User: The target is an S-layer homology domain-containing protein from Kocuria palustris.
Target sequence: GWSDGTFRPNENIHRDAMAAVAYRMAGSPAYTPPRVSPYRDVAPGSQFYKEITWARSQGLLTGWADGTFRPTADIDRNATAALLYRMSGSPAYTA
Starting antibody Fv, with heavy chain (HC) and light chain (LC) each numbered sequentially: VH: QVQLKESGPGLVAPSQSLSITCTVSGFSLTDRGVHWVRQPPGKGLEWLGIIFGDGFKYYDSALMSRLSISKDNSKSQVFLKMNSLQSTDTAMYYCASSDSGLYQEFHYWGQGTLVTVSA VL: DVLMTQTPLSLPVSLGDQASISCRSSQILGLFDRESELEWYLQKPGQSPKLLIYKVSNRASGVPDRFSGSGSGTDFTLKISGVEAEDLGVYYCFQSSELPLTFGGGTQLEIK

Co-folded model of the target and the binder:
């Protein structure tokens, strides 16, 4: 996937992969994920669990009020750009 | 027509457990979540947790070690249990629901039941 | 967890005035092509809360046109044009975008 933080303009990104990109852009900070998942569709042993729960803790990627994160849902290009802009221009987020 | 009604013990001693029943009508508990909300006297509303139609549960972070929500779908009853009561748990307790399983906009509220925690 | 901060805590008004109540969330509501799930409730004295506004700006059934909601991101506003005596009570904002769900601290609307 996106382990080096690069964006491939011609591909949609799953929400779980975007969490991993955001985590790396933040400098892969030390973070201990919660033992109990905050999301009914993301188990603690699943791929990107740490990154997803980290992104939630930072308010970067949030779930729905039905308790889901929707890890395999696609993020369109406008939403991806908005996240990247938010991270690059926000005082709360410095990599 | 949707209705919710809470039934609780009234007065409870500290360190004991609280048990409250929410009886619902006008929808199936398998279709929508039921939320618990409390309000200490003179203070604001506090969301406590939800049990979803499929039985998945989620609790307020500060209270999750003391809370349990369960239900009996066939009796249309949702139960709140809270352990290790303190005087600060004195509050009006409400159950509430949305008009869908997807969004959690509380279109329907019970009348509430007052629980007083006092020695 | 999302912290919801309401201002002011108390809002005295004369009948007929416009009232404006602010709600700020500790994180953006509505990222990634999502609707913000931000509600407003009114609790009149001695009553259960009642839904006024859902999804930022939609009036619930039976709610008069004088109530309007607006906002995005982290900043949300409830406005009441031409305050009436029946509007007295405590107003709560509520985010239903992310579990755990959280209320604001409340704003008490008082008639002078």
């Amino acid at each position: 996937g996106w382990s080096d933080g690069t964006f491939r303009p011609n591909e949609n990104i799953h929400r779980d992969a975007m969490a991993a990109v955001a985590y790396r852009m933040a400098g892969s900070p030390a973070y201990t994920p919660p033992r109990v998942s905050p999301y009914r569709d993301v188990a603690p042993g699943s791929q990107f669990y740490k990154e997803i729960t980290w992104a939630r803790s930072q308010g970067l990627l949030t779930g729905w009020a039905d308790g889901t994160f929707r890890p395999t849902a696609d993020i369109d290009r406008n939403a991806t750009a908005a996240l990247l802009y938010r991270m690059s221009g926000s005082p709360a987020y410095t990599a | 027509q949707v209705q919710l009604k809470e039934s609780g013990p009234g007065l409870v001693a500290p360190s004991q457990s609280l048990s409250i029943t929410c009886t619902v009508s006008g929808f199936s508990l398998t279709d929508r979540g039921v939320h618990w909300v409390r309000q200490p006297p003179g203070k604001g509303l506090e969301w406590l947790g939800i049990i979803f139609g499929d039985g998945f549960k989620y609790y307020d972070s500060a209270l999750m070690s003391r809370l349990s929500i369960s239900k009996d779908n066939s009796k249309s009853q949702v139960f709140l249990k809270m352990n290790s009561l303190q005087s600060t748990d004195t509050a009006m307790y409400y159950c509430a629901s949305s008009d869908s399983g997807l969004y959690q906009e509380f279109h329907y509220w019970g009348q509430g039941t007052l629980v007083t925690v006092s020695a | 967890d999302v912290l919801m901060t309401q201002t002011p805590l108390s809002l005295p008004v004369s009948l007929g005035d416009q009232a404006s109540i602010s709600c700020r969330s500790s994180q953006i509501l509505g990222l990634f092509d999502r609707e913000s799930e931000l509600e407003w409730y009114l609790q009149k004295p001695g009553q259960s809360p009642k839904l006024l506004i859902y999804k930022v700006s939609n009036r619930a059934s039976g709610v008069p046109d004088r109530f309007s909601g607006s906002g995005s991101g982290t900043d949300f506003t409830l406005k009441i044009s031409g305050v009436e005596a029946e509007d007295l009570g405590v107003y709560y904002c509520f985010q239903s975008s992310e579990l755990p769900l959280t209320f604001g601290g409340g704003t008490q609307l008082e008639i002078k």

All structures and effects on binding here are computed predictions, not measurements.

How would LC L99E change the binder's engagement with the target?

Advisor: It is predicted to weaken engagement. The substitution puts a negative charge in place of a hydrophobic side chain in CDR-L3. Neither version settles into a reliable pose, so contacts cannot explain the difference. The starting design remains the template, the best design so far.

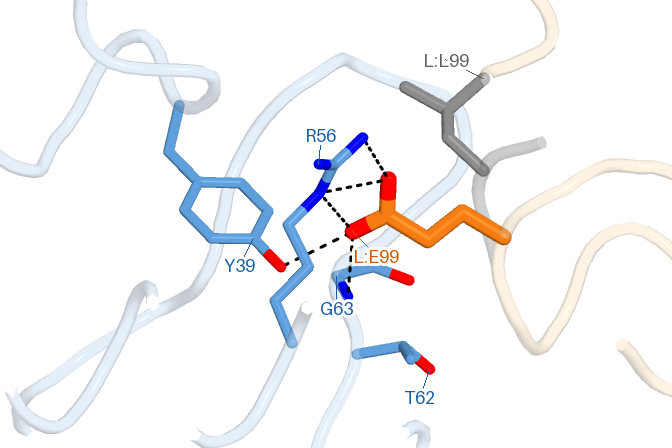
LC L99E near target Y39, R56, T62 and G63, with the old binder laid onto the new pose (old side chain gray, new orange, target blue). In every panel, a dashed line is a polar contact in that particular model; only those that persist from model to model count as bonds in the text.

User: Would LC L31N strengthen how the binder grips the target?

Advisor: Yes, predicted binding strengthens, and a defined pose appears. In CDR-L1, N31 hydrogen-bonds to the backbone of target L60 and rests against target L61. Its amide can pair with a loop's exposed backbone, as a leucine side chain cannot, which probably helps anchor the binder. N31 joins the template.

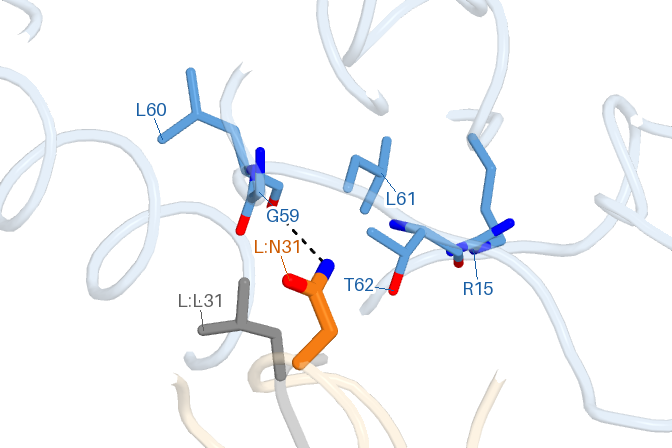
LC L31N with target R15, G59, L60, L61 and T62.

User: What does LC L101Y do to the strength of the complex?

Advisor: It weakens the modelled complex greatly. L101, in CDR-L3, only grazes target A65, and with tyrosine the pose becomes uncertain. So light a contact explains little, though the larger ring may not fit there. The template keeps L101.

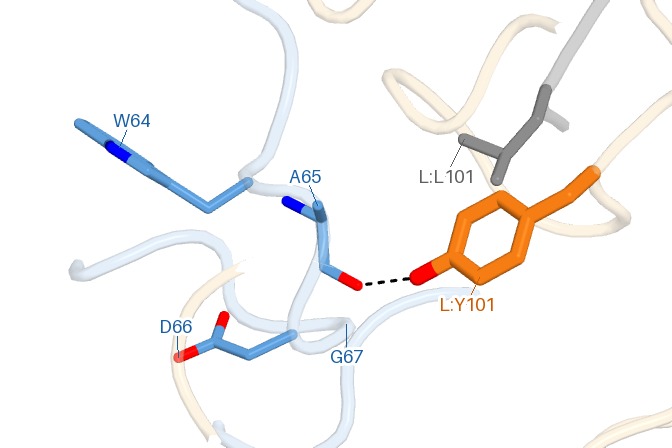
LC L101Y with target W64, A65, D66 and G67.

User: Would the HC Y58L variant be a stronger or a weaker candidate for binding?

Advisor: Weaker, the prediction suggests. Y58, in CDR-H2, hydrogen-bonds to target R56, while the leucine variant has no dependable pose. Leucine removes both the hydroxyl and the ring, so this step cannot say which matters. The template is unchanged.

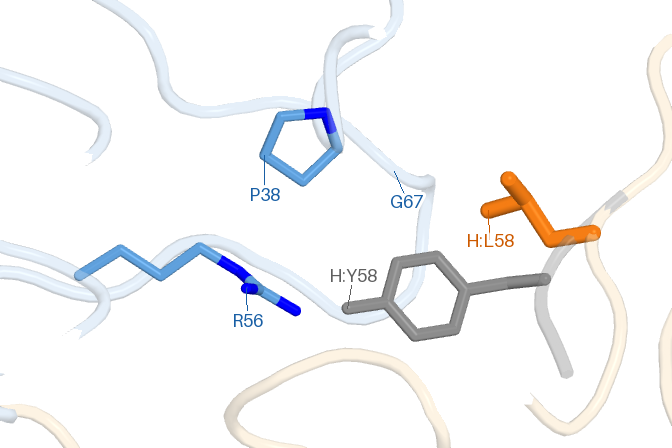
HC Y58L with target P38, R56 and G67.

User: How would HC Y58F change engagement?

Advisor: It strengthens predicted engagement. The hydrogen bond to target R56 goes, F58 lies against target P38, and LC R34 gains a hydrogen bond to target T62. Aromatic faces pack well on proline, and given the leucine result, the ring seems to matter more than the hydroxyl. F58 is carried forward.

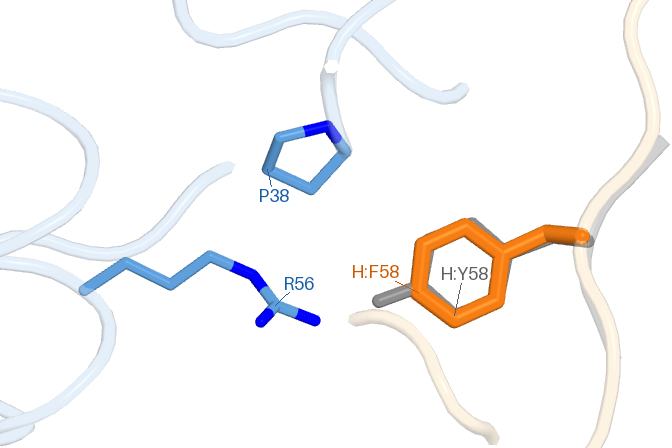
HC Y58F with target P38 and R56.

User: Would HC F52Y, F56E and F58Y together strengthen the grip?

Advisor: No, the predicted grip is far weaker. In the template, these CDR-H2 rings cover target loop residues: F52 meets R40 and D66, F56 meets Y39 and R40, and F58 meets P38. The variant has no reliable pose. Making this patch more polar plausibly spoils its packing, but the loss cannot be assigned to one substitution. All three phenylalanines stay.

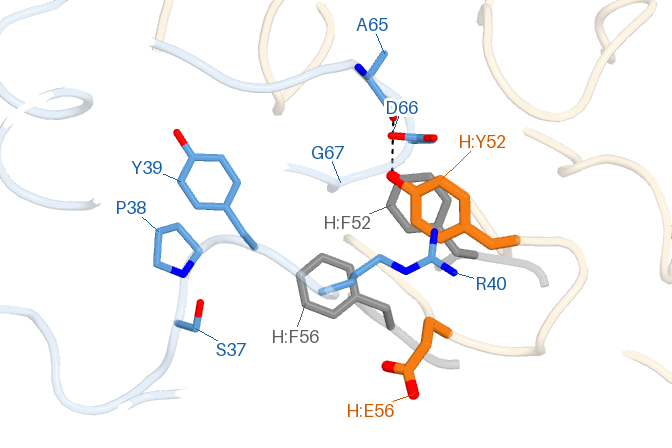
HC F52Y and F56E with target S37, P38, Y39, R40, A65, D66 and G67.

User: What do HC G101L, HC Q104L and LC S97F together do to the complex?

Advisor: They are predicted to weaken it severely. In the template's CDR-H3, G101 brushes target D66 and Q104 rests on target A65, while S97 in CDR-L3 forms a backbone-to-backbone hydrogen bond with A65. With all three made more hydrophobic, no clear pose remains. Added bulk may crowd this target loop, although the individual effects are unresolved. None is kept.

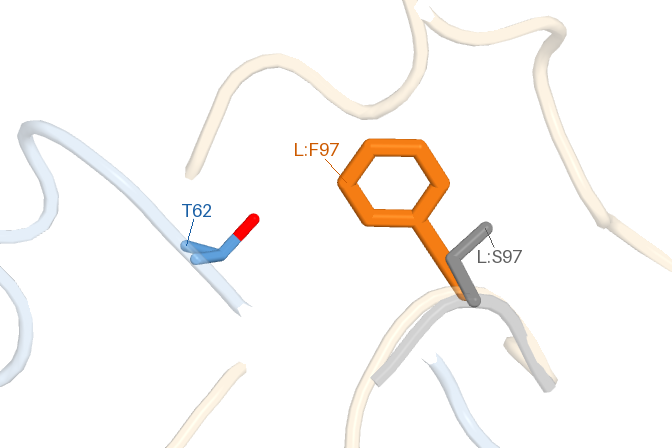
LC S97F with target T62.

User: Would HC F56W make a stronger or a weaker candidate?

Advisor: Stronger, by prediction. F56 packs against target Y39 and R40, and W56 keeps both while also reaching P38 and G67. The broader indole ring appears to bridge two stretches of target loop, covering more surface. W56 enters the template.

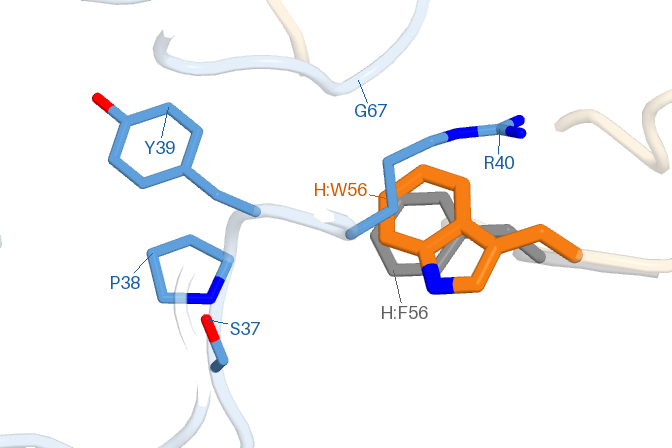
HC F56W with target S37, P38, Y39, R40 and G67.

User: How would LC I28D, F32V and E98Q together change engagement?

Advisor: They strengthen modelled engagement. In CDR-L1, I28 hardly reaches target R86, whereas D28 forms a salt bridge with it. F32 lies against target L83 and R86, while the smaller V32 sits on L61 and A79. LC N31 also gains a hydrogen bond from its backbone to R86. In CDR-L3, Q98 keeps the hydrogen bond and packing that E98 has with target T62.

Charge pairing and a better fit near R86 could both contribute, but this step isolates neither. All three are carried forward.

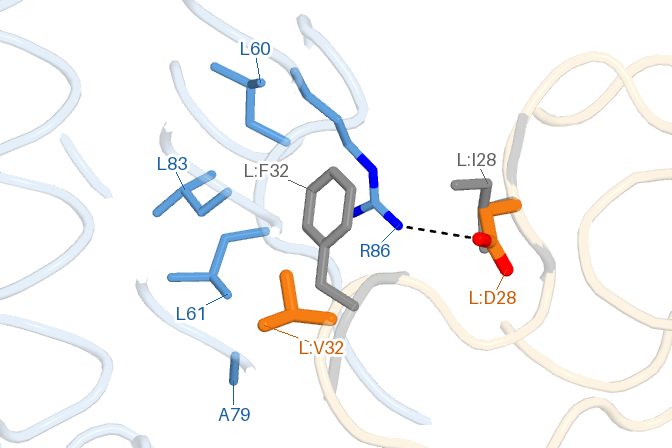
LC F32V and I28D with target L60, L61, A79, L83 and R86.

User: Would HC E105A strengthen the grip?

Advisor: No, predicted binding stays roughly where it is. Neither glutamate nor alanine at this CDR-H3 position makes lasting contact with the target, which probably explains why the charge is dispensable. The template retains E105.

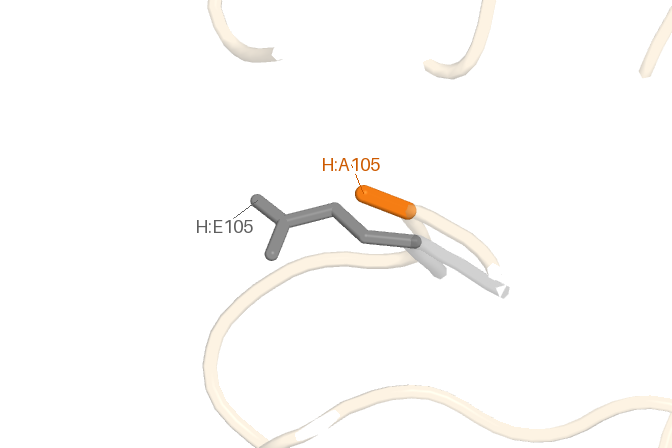
HC E105A, with no target residue close enough to be drawn.

User: What does HC F58L do to the strength of the complex?

Advisor: It sharply weakens the computed complex. Leucine still packs against target P38, so the contacts at this position do not explain the drop. Elsewhere, LC N31 loses a hydrogen bond to target T62, and LC R34 comes close to the similarly charged target R15. New contacts, LC V32 with target A82 and R34 with the T62 backbone, evidently do not compensate.

Leucine has now fared worse than both aromatic residues here, suggesting that a flat ring helps seat the binder. F58 stays.

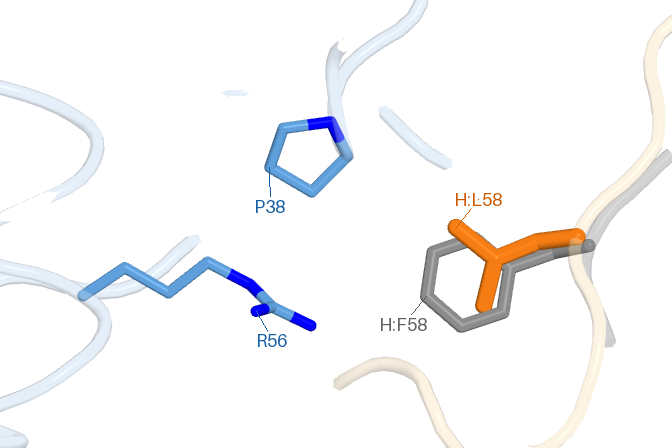
HC F58L with target P38 and R56.

User: Would HC D54E be a stronger or a weaker candidate?

Advisor: Much weaker, the prediction indicates. D54, in CDR-H2, forms a salt bridge with target R40, and the glutamate variant has no trustworthy pose. The charge is the same, so the extra methylene probably misplaces the carboxylate or disturbs the CDR's shape. D54 is retained.

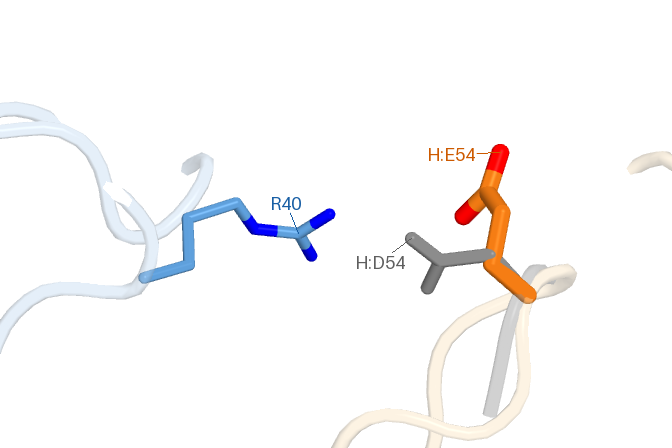
HC D54E with target R40, the variant laid onto the earlier design's pose.

User: How would LC S97M change engagement?

Advisor: It greatly weakens predicted engagement. The backbone hydrogen bond to target A65 gives way to glancing contacts with T62 through A65. HC W56 loses target Y39, and LC N31 loses hydrogen bonds to target R86 and the G59 backbone, although HC F52 gains packing on A65 and LC D28 on R86.

A large side chain may keep the two backbones apart, which would also fit the earlier combination containing S97F. The template keeps serine.

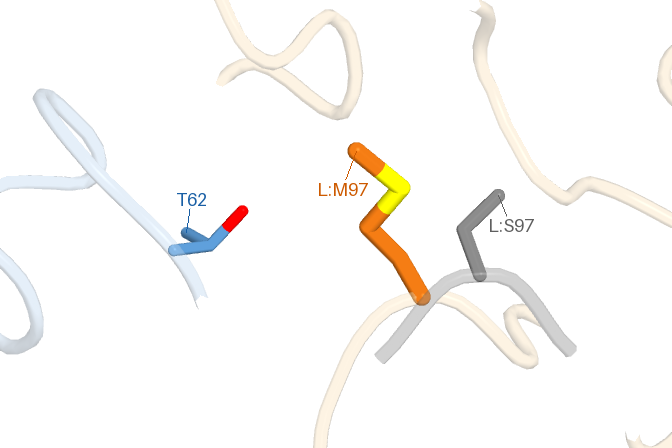
LC S97M with target T62.

User: Would HC F52L strengthen the grip?

Advisor: No, the modelled grip weakens greatly. F52 packs against target R40 and D66, but leucine reaches only D66. HC W56 also loses target Y39, HC F58 loses P38, and LC N31 loses its bond to the G59 backbone. The phenyl ring seems both to cover the arginine and to support the neighboring rings, so F52 stays.

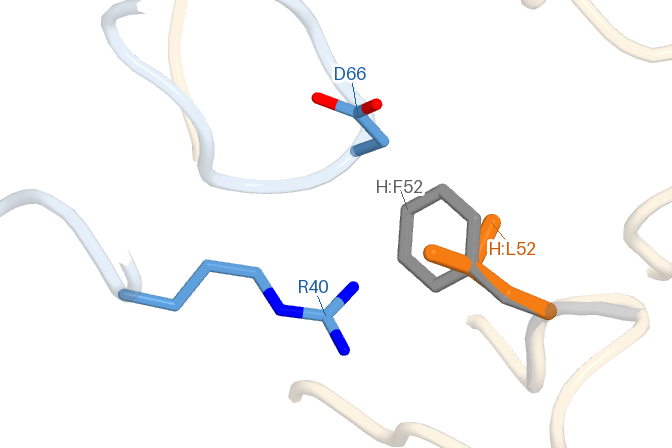
HC F52L with target R40 and D66, the old binder laid onto the new pose.

User: What does HC L102G do to the strength of the complex?

Advisor: Nothing notable is predicted. Neither residue at this CDR-H3 position holds a stable target contact. Neighboring HC Y103 gains packing on target A65 and D66, without a clear net benefit. The template keeps L102.

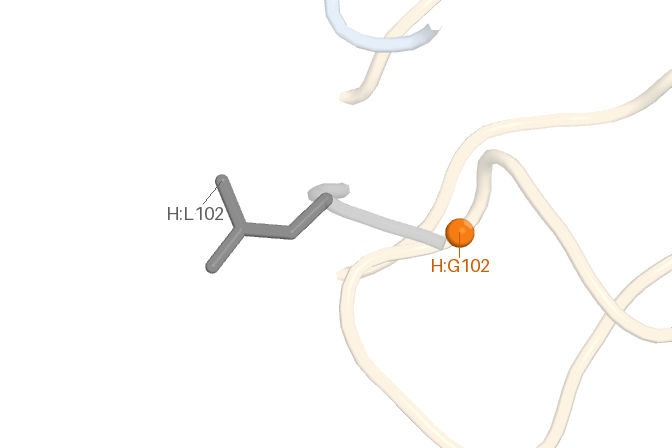
HC L102G, the old binder laid onto the new pose, with no target residue close enough to be drawn.

User: Which design is best overall, and what does this target want from a binder?

Advisor: The best carries HC F56W and Y58F with LC I28D, L31N, F32V and E98Q. It has a well-defined modelled interface and far better predicted binding than the start.

Final sequences: VH: QVQLKESGPGLVAPSQSLSITCTVSGFSLTDRGVHWVRQPPGKGLEWLGIIFGDGWKFYDSALMSRLSISKDNSKSQVFLKMNSLQSTDTAMYYCASSDSGLYQEFHYWGQGTLVTVSA VL: DVLMTQTPLSLPVSLGDQASISCRSSQDLGNVDRESELEWYLQKPGQSPKLLIYKVSNRASGVPDRFSGSGSGTDFTLKISGVEAEDLGVYYCFQSSQLPLTFGGGTQLEIK

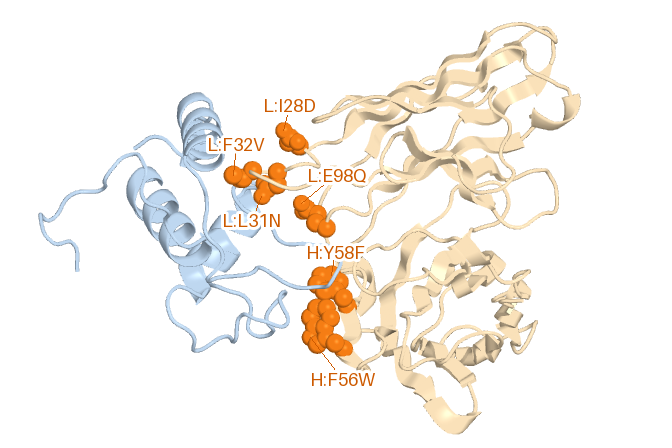
The whole final complex, target pale blue and binder pale orange, with side chains that differ from the start as orange spheres.

On the heavy chain, the predictions favor an aromatic CDR-H2 patch: F52 on target R40 and D66, W56 across Y39, R40 and G67, and F58 on P38. Beside these, the short acidic D54 pairs with R40.

On the light chain, they favor polar groups along the target loop from G59 to A65. N31 hydrogen-bonds to the backbone of G59, L60 and T62, R34 to T62 and the G63 backbone, and Q98 to T62. Small S97 allows backbone pairing with A65, while L99 packs on A65 and bonds through its backbone to target R56. Acidic D28 at target R86 and compact V32 on L61 and A79 are favored as part of a group with Q98.

The predictions argue against leucine at HC 52 or 58, a longer acid at HC 54, a more polar aromatic patch, added bulk at LC 97 or 101 and, from the uncertain starting pose only, glutamate at LC 99. Trimming HC 102 or 105, which lack lasting target contacts, makes little predicted difference.